# Mutating a nanobody against a Zn-ribbon OB-fold protein

The target was a Zn-ribbon domain-containing OB-fold protein from Halomicroarcula marina. The site on it spanned strands, loops and helical segments, where numerous acidic side chains lay among hydrophobic ones, and extended to the C-terminus.

Target sequence: MSPDQDQRRGHDAFLDAVDADDAFYVECSNGHGSLPPRRACPHCGDQQLAERSLPETGRVQAHTVVHVPTEEFAGRAPYVTAIADFGPVTLTGLVVDSRAEDVENGMTVAVDTDETPEGDTSALVFVPR

Starting nanobody (VHH) sequence: EVQLQASGGGLVQAGGSLRLSCAASRSTHFRRYMGWYRQAPGKQRELVASILYRGSADYPDSVKGRFAISRDNAENTVYLQMNSLKPEDTAVYYCNTGRFFSGDFWGQGTQVTVSS

In silico complex, binder last:
């Protein structure tokens, strides 16, 4: 019987793992990597899923500068959202610790989490390396 | 719950030097830029040095050329070298990380007192 109840699931579980310096992705028996961790591989439906350590760094694949923020990010514009390639998976998050004009496609980043000013929401962030 | 602990303060005469260090029990505090801050009685806390993960540093004019921040990412430690100290540098010094919401959970600082 599959030990489904022993595996971490959902986006919040992934963010918790990033915060604990234990970032992971899941890999199916056919070799597909995915996030967030689900009950089955989104690529092929395989239910034999194992956690693998997320590579320590990834590369920015695409980015966008946001000049008109949502209310959640008021006072933090301009800010940068990015898609980053970590090999087995591609992730979306905010680029921090960088001026917006310094963000380039191909730059090396590591994952972290950060909180909104309200303190009740975590977001995935990318920190230049 | 984990606090960044600043140490290395003390009493020094004007013109002297001190080196502060900052460590924590968890490496997760050292994944972002790091900053040194100071607070004198009755004043707001102010940033006096910052350093990016890759080593680029920045300083306000009041300490530029006298203070130098450095970090050792392998040892999860950040340092502040303070030279040519002045009585107006007297304050409690703190280190902290660059997370969006980090300002309410300061550890104990280290007292620096510069006598004239």
């Amino acid at each position: 019987m599959s030990p489904d109840q022993d595996q971490r699931r959902g986006h919040d579980a992934f963010l918790d793992a990033v915060d604990a310096d234990d970032a992971f992705y899941v890999e199916c028996s056919n070799g597909h990597g995915s996030l967030p961790p689900r009950r089955a591989c989104p690529h092929c439906g395989d239910q034999q899923l194992a956690e693998r350590s997320l590579p320590e760094t990834g590369r920015v694949q695409a980015h966008t500068v946001v000049h008109v923020p949502t209310e959640e990010f008021a006072g933090r514009a301009p800010y940068v959202t990015a898609i980053a390639d970590f090999g087995p998976v591609t992730l979306t998050g905010l680029v921090v610790d960088s001026r917006a004009e310094d963000v380039e496609n191909g730059m090396t980043v590591a994952v972290d989490t950060d909180e909104t000013p309200e303190g009740d929401t975590s977001a995935l962030v990318f920190v230049p390396r | 719950e984990v606090q960044l602990q600043a140490s290395g303060g003390g009493l020094v005469q004007a013109g002297g030097s001190l080196r502060l260090s900052c460590a924590a029990s968890r490496s997760t505090h050292f994944r972002r830029y790091m900053g040194w801050y100071r607070q004198a009685p009755g004043k707001q806390r102010e940033l006096v040095a910052s350093i990016l993960y890759r080593g680029s540093a920045d300083y306000p004019d009041s300490v530029k050329g006298r203070f130098a921040i450095s970090r050792d990412n392998a040892e999860n430690t950040v340092y502040l070298q303070m030279n040519s100290l002045k009585p107006e540098d007297t304050a409690v010094y703190y280190c902290n990380t660059g997370r969006f919401f980090s300002g309410d959970f300061w550890g104990q600082g280290t007292q620096v007192t510069v006598s004239s």

All structures and binding outcomes described here were predicted by computation rather than measured. Residues are numbered sequentially along each chain, not by an antibody convention.

In the starting model, the nanobody's first binding loop, CDR1, lay against target Asp21, Asp97, Asp112 and Asp114. CDR2 met the target's terminal Arg129, while CDR3 reached target Asp19, Arg76 and the stretch from Asp112 to Glu115. Each step mutated the current lead, meaning the best design so far, and was judged against it.

## CDR1 and its neighbors around target Asp97

Step 1 introduced Leu52Pro in CDR2, and the variant was far inferior by the score. The leucine had only grazed target Asp97, yet with proline the nanobody could not be placed reliably on the target. So marginal a contact hardly explained the loss. Proline restricts the backbone and removes an amide hydrogen, so it may have distorted the beginning of the loop.

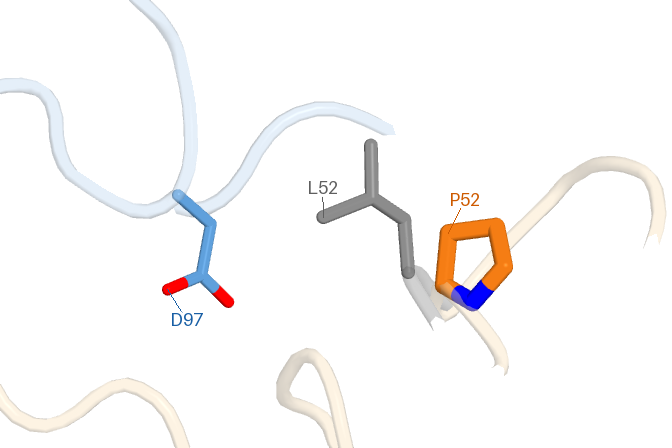
Leu52Pro near target Asp97, with the old side chain in gray, the new one in orange and the target in blue. Throughout, dashed lines are the polar contacts of just the one model drawn; the text follows the consensus of the predictions, so the two can differ.

Step 2, Arg32Lys in CDR1, also proved far inferior to the starting design. The arginine had rested against target Val96, Asp97 and Val127 and formed salt bridges with Asp97 and Asp114. Lysine preserved the charge, but no dependable binding arrangement emerged. This suggested that the site needed arginine's flat guanidinium group, which can donate hydrogen bonds in several directions while lying against nonpolar side chains.

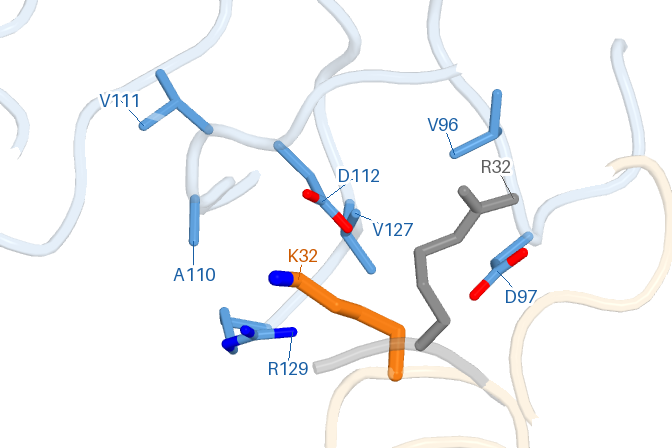
Arg32Lys among target residues including Val96, Asp97, Asp112 and Val127.

Step 3 combined Arg32Tyr with Phe100Ser in CDR3, with a greatly inferior result. The position of the nanobody was again uncertain. Tyrosine could not reproduce the salt bridges of binder Arg32, and serine lacked the ring that had lain against target Arg76, Asp114 and Glu115. Either loss could have contributed.

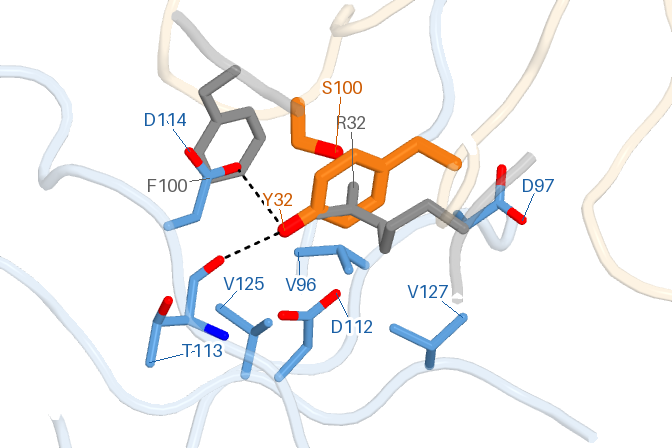
Arg32Tyr and Phe100Ser beside target Val96, Asp97, Asp112 and Asp114.

In step 4, Tyr33Trp in CDR1 left the score essentially unchanged and was not adopted. Both aromatic residues leaned on target Asp97 and made a backbone hydrogen bond with it, although binder Phe100 lost its contact with target Arg76 in the variant. The larger ring apparently offered the aspartate nothing new.

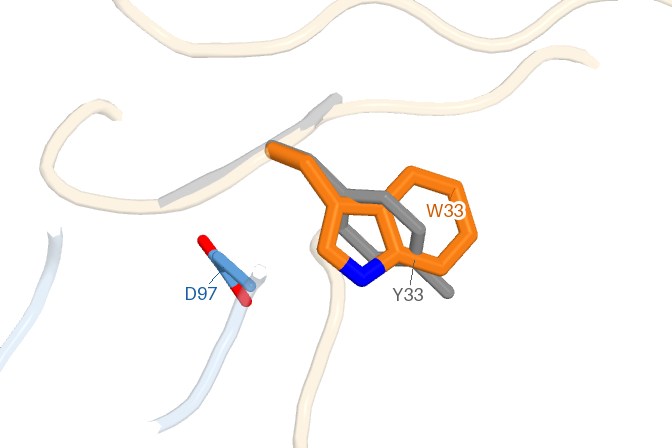
Tyr33Trp next to target Asp97.

Step 5 made Tyr33Arg at the same position, and this variant was superior by the score. The backbone hydrogen bond to target Asp97 survived, and a salt bridge replaced the aromatic packing. A positive side chain plausibly suited the carboxylate better than either ring had. Elsewhere, binder Arg99 gave up its salt bridge with target Asp19 and gained a hydrogen bond to the backbone of target Thr113. The Tyr33Arg variant became the current lead.

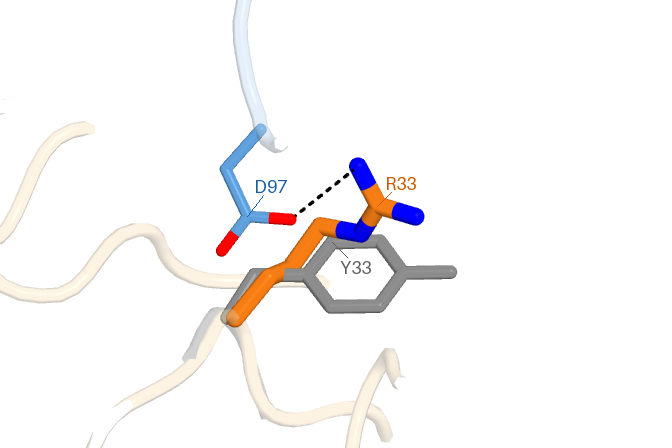
Tyr33Arg next to target Asp97.

Leu52Ala, in step 6, was inferior to this new lead. The leucine's glancing contact with target Asp97 disappeared, and alanine made no persistent contact of its own. Since both alanine and proline had fared poorly here, leucine's bulk may have helped support the nanobody's loops, though the target contacts could not establish this.

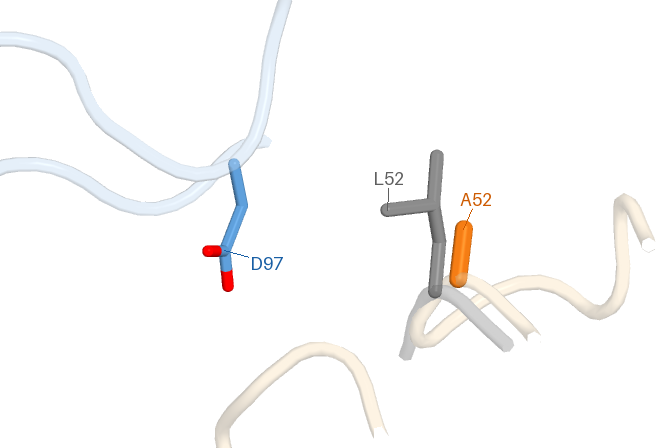
Leu52Ala shown with target Asp97.

## The acidic strand and the target's C-terminus

Step 7 brought Arg31Tyr into CDR1 and was far inferior by the score. The arginine had linked several parts of the target, with salt bridges to Asp21 and Asp112, a hydrogen bond to the backbone of Val18 and a backbone hydrogen bond with Arg129. Tyrosine instead lay against target Ala110 and Arg129, hydrogen bonding to the latter. A neutral ring seemed a poor substitute for a charge held between carboxylates.

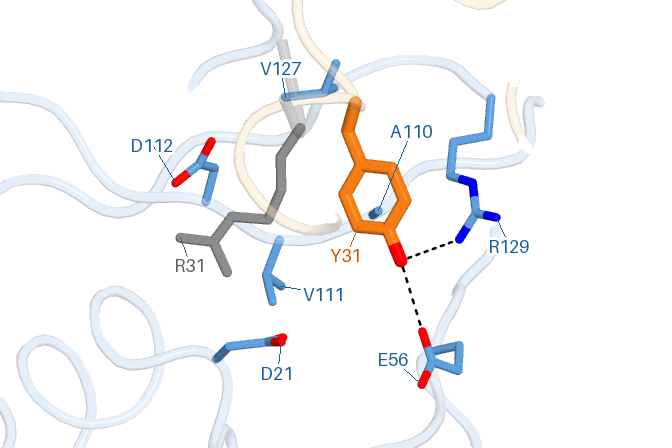
Arg31Tyr with target Asp21, Ala110, Asp112 and Arg129.

Step 8 paired Arg54Leu in CDR2 with Arg99Asp in CDR3 and gave an inferior design. Leucine touched target Pro128 and Arg129 but lacked the arginine's hydrogen bond to the Arg129 backbone. At binder position 99, the bond to target Thr113 gave way to a negative charge close to target Asp114, a likely source of repulsion. Binder Arg32 also lost its salt bridge to target Asp97, and binder Phe100 its backbone bond to target Asp114. New contacts, including a backbone bond from binder Tyr53 to target Asp97, evidently did not compensate. Neither mutation could be blamed alone.

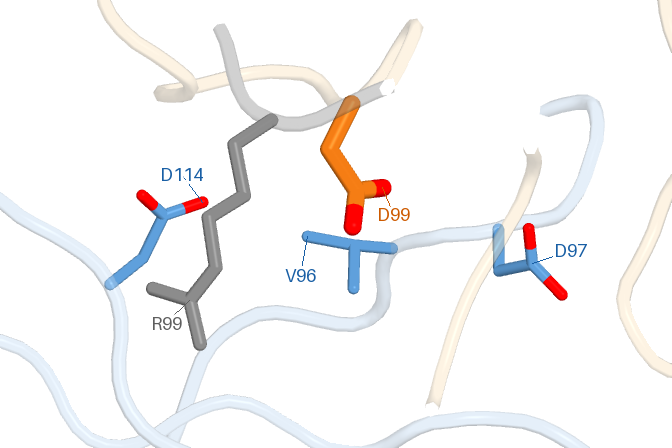
Arg99Asp near target Val96, Asp97 and Asp114.

Arg31Lys and Arg32Asn were made together in step 9, and the variant was inferior by a wide margin. In the current lead, these CDR1 arginines had between them formed salt bridges to target Asp21, Asp97, Asp112 and Asp114. Without them, the prediction gave no trustworthy complex. This agreed with the earlier single mutations at both positions, although it did not show whether lysine alone would be tolerated at 31.

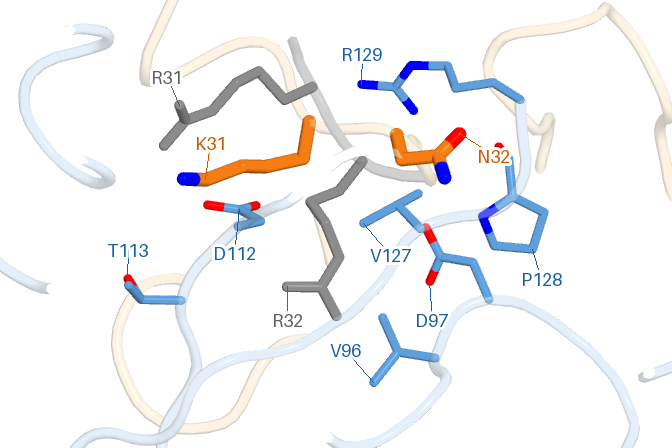
Arg31Lys and Arg32Asn with target Asp97, Asp112, Val127 and Arg129.

Step 10 changed CDR3 through Gly98Ala and Ser102Lys, producing a design that was superior by the score. Serine had made no lasting contact, whereas lysine lay along target Asp114 and Glu115 and formed a backbone hydrogen bond to Asp114. Its charge probably suited this acidic stretch, although no salt bridge appeared. Binder position 98 had no stable target contact before or after, but alanine may have stiffened the loop.

Binder Ser27 also gained a hydrogen bond to target Asp21, while binder Arg31 and Arg99 lost their bonds to target Arg129 and Thr113, respectively. The benefit could not be divided between the mutations, and both joined Tyr33Arg in the current lead.

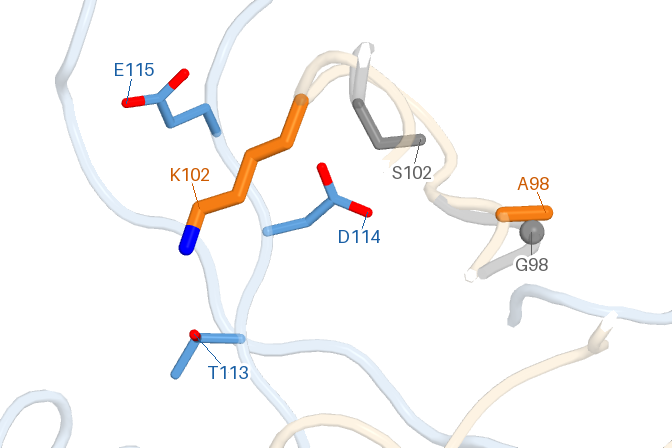
Gly98Ala and Ser102Lys beside target Thr113, Asp114 and Glu115.

## CDR2 at target Pro128 and Arg129

In step 11, Tyr53Leu with Arg54Gln was far inferior to the current lead. Both new side chains still touched target Arg129, but glutamine lacked the arginine's contact with target Pro128 and its hydrogen bond to the Arg129 backbone. Other loops were affected too: binder Ser27 and Thr28 let go of target Asp21, and binder Lys102 lost its backbone bond to target Asp114. The original CDR2 pair may therefore have helped seat the whole nanobody.

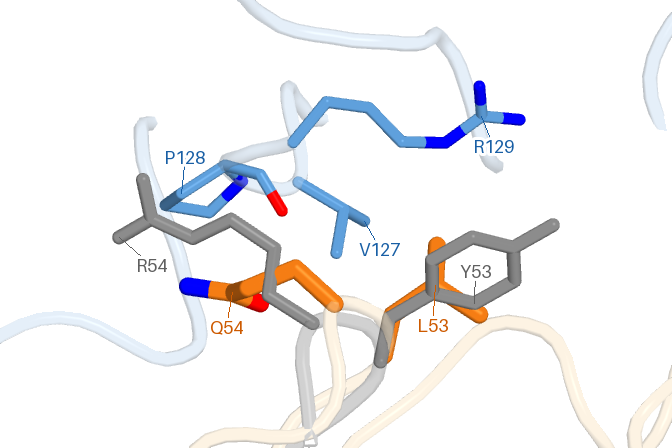
Tyr53Leu and Arg54Gln near target Val127, Pro128 and Arg129.

Step 12, Tyr53Phe, removed only a hydroxyl group, and the result was inferior by the score. Either ring rested against target Arg129, so the contacts did not explain the difference. The polar tip of tyrosine may simply have been better suited to the surroundings of a charged chain end.

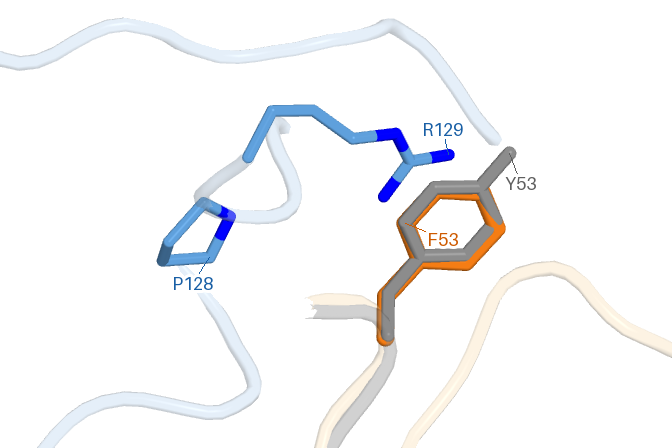
Tyr53Phe beside target Pro128 and Arg129.

Step 13 combined Tyr53Arg with the CDR3 mutation Phe100Tyr and yielded a greatly inferior variant. No reliable placement was found, leaving its contacts unknown. Arginine at 53 would have put a positive charge where tyrosine had met target Arg129. Tyrosine at 100 added a hydroxyl to a ring that had lain against target Arg76 and Val96. Repulsion and crowding were both possible, but this step could not separate them.

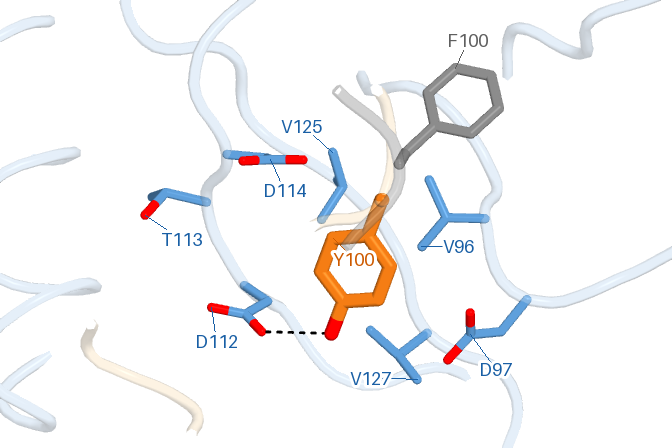
Phe100Tyr with target Val96, Asp97, Asp114 and Val125.

With Arg54Lys in step 14, the design came out about level with the current lead. Lysine reproduced the contacts with target Pro128 and Arg129, including the hydrogen bond to the Arg129 backbone. Unlike binder position 32, this position appeared to accept either long, positive side chain, perhaps because the target's terminal carboxylate lay nearby. The lead kept its arginine.

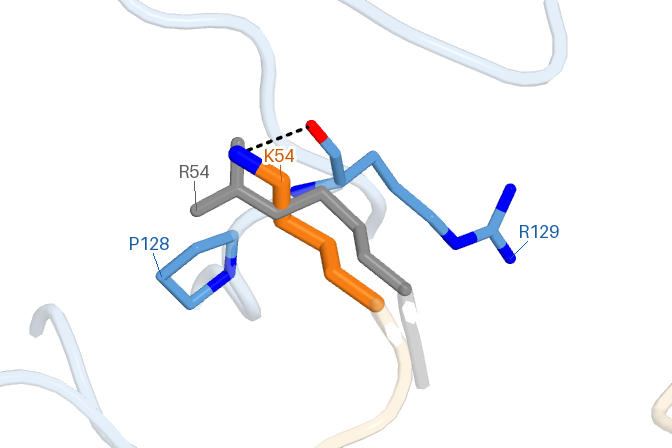
Arg54Lys beside target Pro128 and Arg129.

## CDR3 between target Arg76 and Pro117

Step 15 made Phe101Val, which was far inferior by the score. In the starting model this phenylalanine had touched only target Glu115. In the current lead, however, it nestled among target Arg76, Leu94 and the run from Asp114 to Pro117, with a backbone hydrogen bond to Asp114. Valine retained only the Glu115 contact. Binder Lys102 also lost its hold on target Asp114, and binder Ser27 its bond to target Asp21. The short, branched side chain probably could not fill the space through which the ring had anchored the loop.

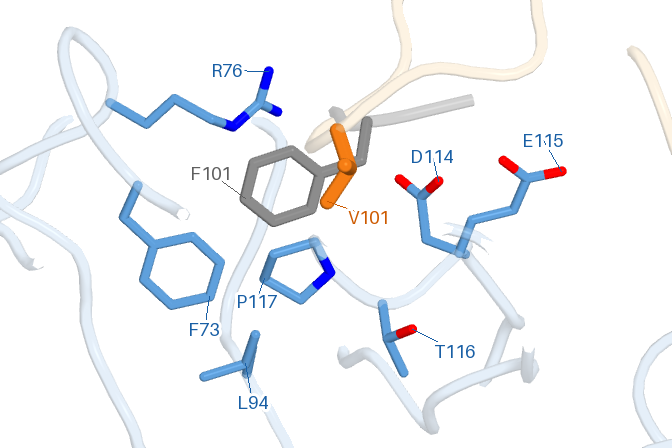
Phe101Val among target Phe73, Arg76, Leu94 and Asp114 through Pro117.

Step 16 made the neighboring mutation Phe100Arg, and the score rated it superior. Arginine preserved the contact with target Val96 and the backbone hydrogen bond to target Asp114. Where the ring had merely leaned on target Arg76, the new residue hydrogen bonded to the backbone of both Arg76 and Pro78. Its aliphatic stem could plausibly supply the packing while its polar tip reached carbonyl oxygens that phenylalanine could not satisfy. Phe100Arg was carried into the current lead.

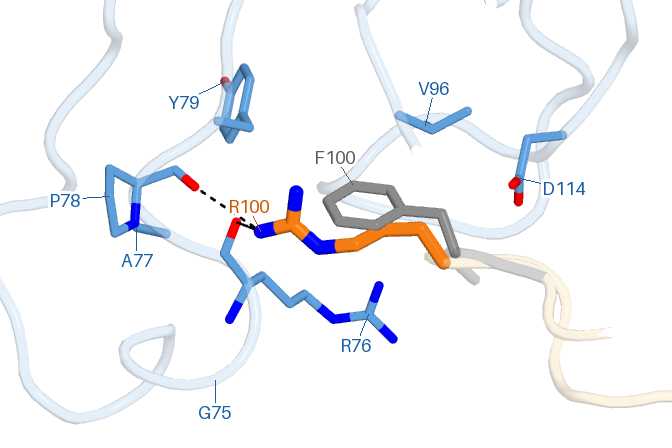
Phe100Arg with target Arg76, Pro78, Val96 and Asp114.

Arg54Asn and Phe101Leu, combined in step 17, were far inferior to that lead. Asparagine only brushed target Arg129. Leucine made no sustained contact at all, whereas the phenylalanine had by then added target Tyr79 to its partners. Binder Arg32 lost contacts with target Thr113 and Val127, and binder Arg100 its bond to target Arg76, although binder Arg99 picked up target Asp19 and Thr113. Loss of the ring was a plausible cause given step 15, but the shorter side chain at 54 may have shared responsibility.

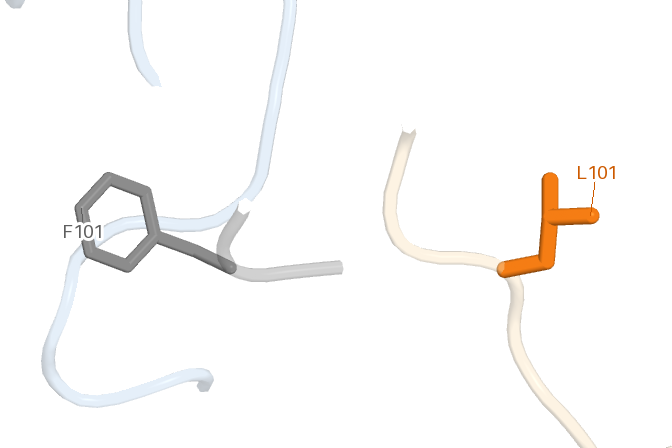
The Phe101Leu mutation in the nanobody, seen close up.

Step 18 joined Arg32Phe to Phe101Ile, and the variant was greatly inferior by the score. It could not be positioned on the target with any certainty. Phenylalanine at 32 could supply neither the arginine's salt bridges to target Asp112 and Asp114 nor a side-chain hydrogen bond to target Thr113. Isoleucine at 101 remained hydrophobic but lacked the broad ring. Both changes resembled earlier unfavorable ones, and their separate effects were unresolved.

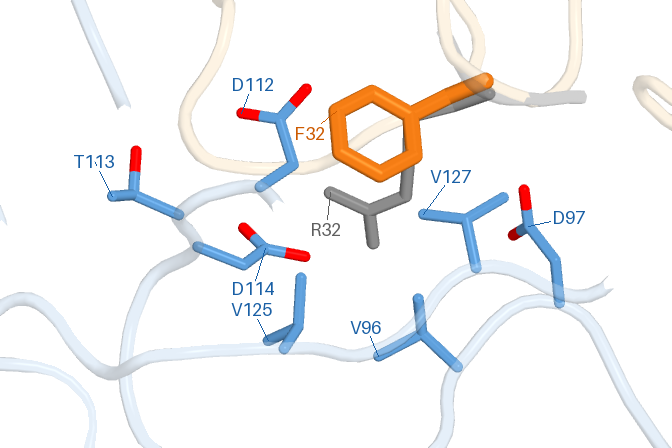
Arg32Phe among target Val96, Asp112, Asp114 and Val127.

## The interface as a whole

The best design was the lead from step 16, carrying Tyr33Arg, Gly98Ala, Phe100Arg and Ser102Lys. It was far superior to the starting nanobody by the score, and its interface was predicted with confidence.

Final nanobody sequence: EVQLQASGGGLVQAGGSLRLSCAASRSTHFRRRMGWYRQAPGKQRELVASILYRGSADYPDSVKGRFAISRDNAENTVYLQMNSLKPEDTAVYYCNTARRFKGDFWGQGTQVTVSS

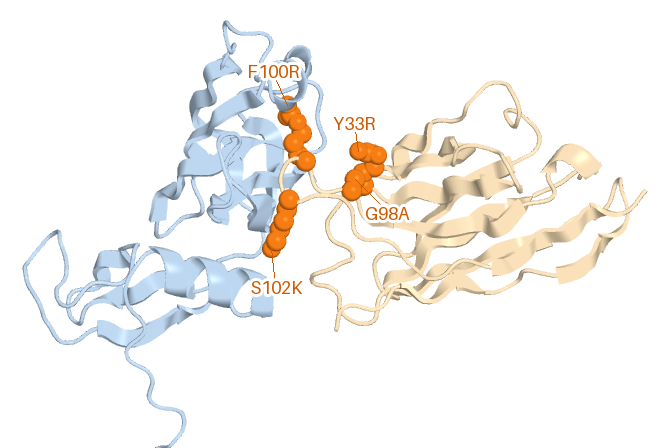
The final complex, with the target in pale blue, the nanobody in pale orange and the side chains that differ from the start as orange spheres.

The predictions favored a binder that met this acidic surface with positive side chains and a well-seated aromatic ring. In CDR1, they favored arginine at 31, between target Asp21 and Asp112, and at 32, against target Val96 and Val127 and within reach of Asp112 and Asp114. Arginine was also preferred at 33, although only its backbone bond to target Asp97 remained in the final model. In CDR3, the preference was for phenylalanine at 101, flanked by Arg100 and Lys102, each making a backbone hydrogen bond to target Asp114. The lysine was assessed only together with Ala98. In CDR2, the predictions favored leucine at 52, tyrosine at 53 and either arginine or lysine at 54, the latter two positions facing the target's C-terminus.

The changes to avoid, by the same predictions, were replacing binder Arg32 even with lysine, exchanging Arg31 for tyrosine, shrinking Phe101 to an aliphatic residue, removing the Tyr53 hydroxyl and putting proline or alanine at 52. An acidic side chain beside target Asp114 also looked unfavorable, though that evidence came from a paired mutation.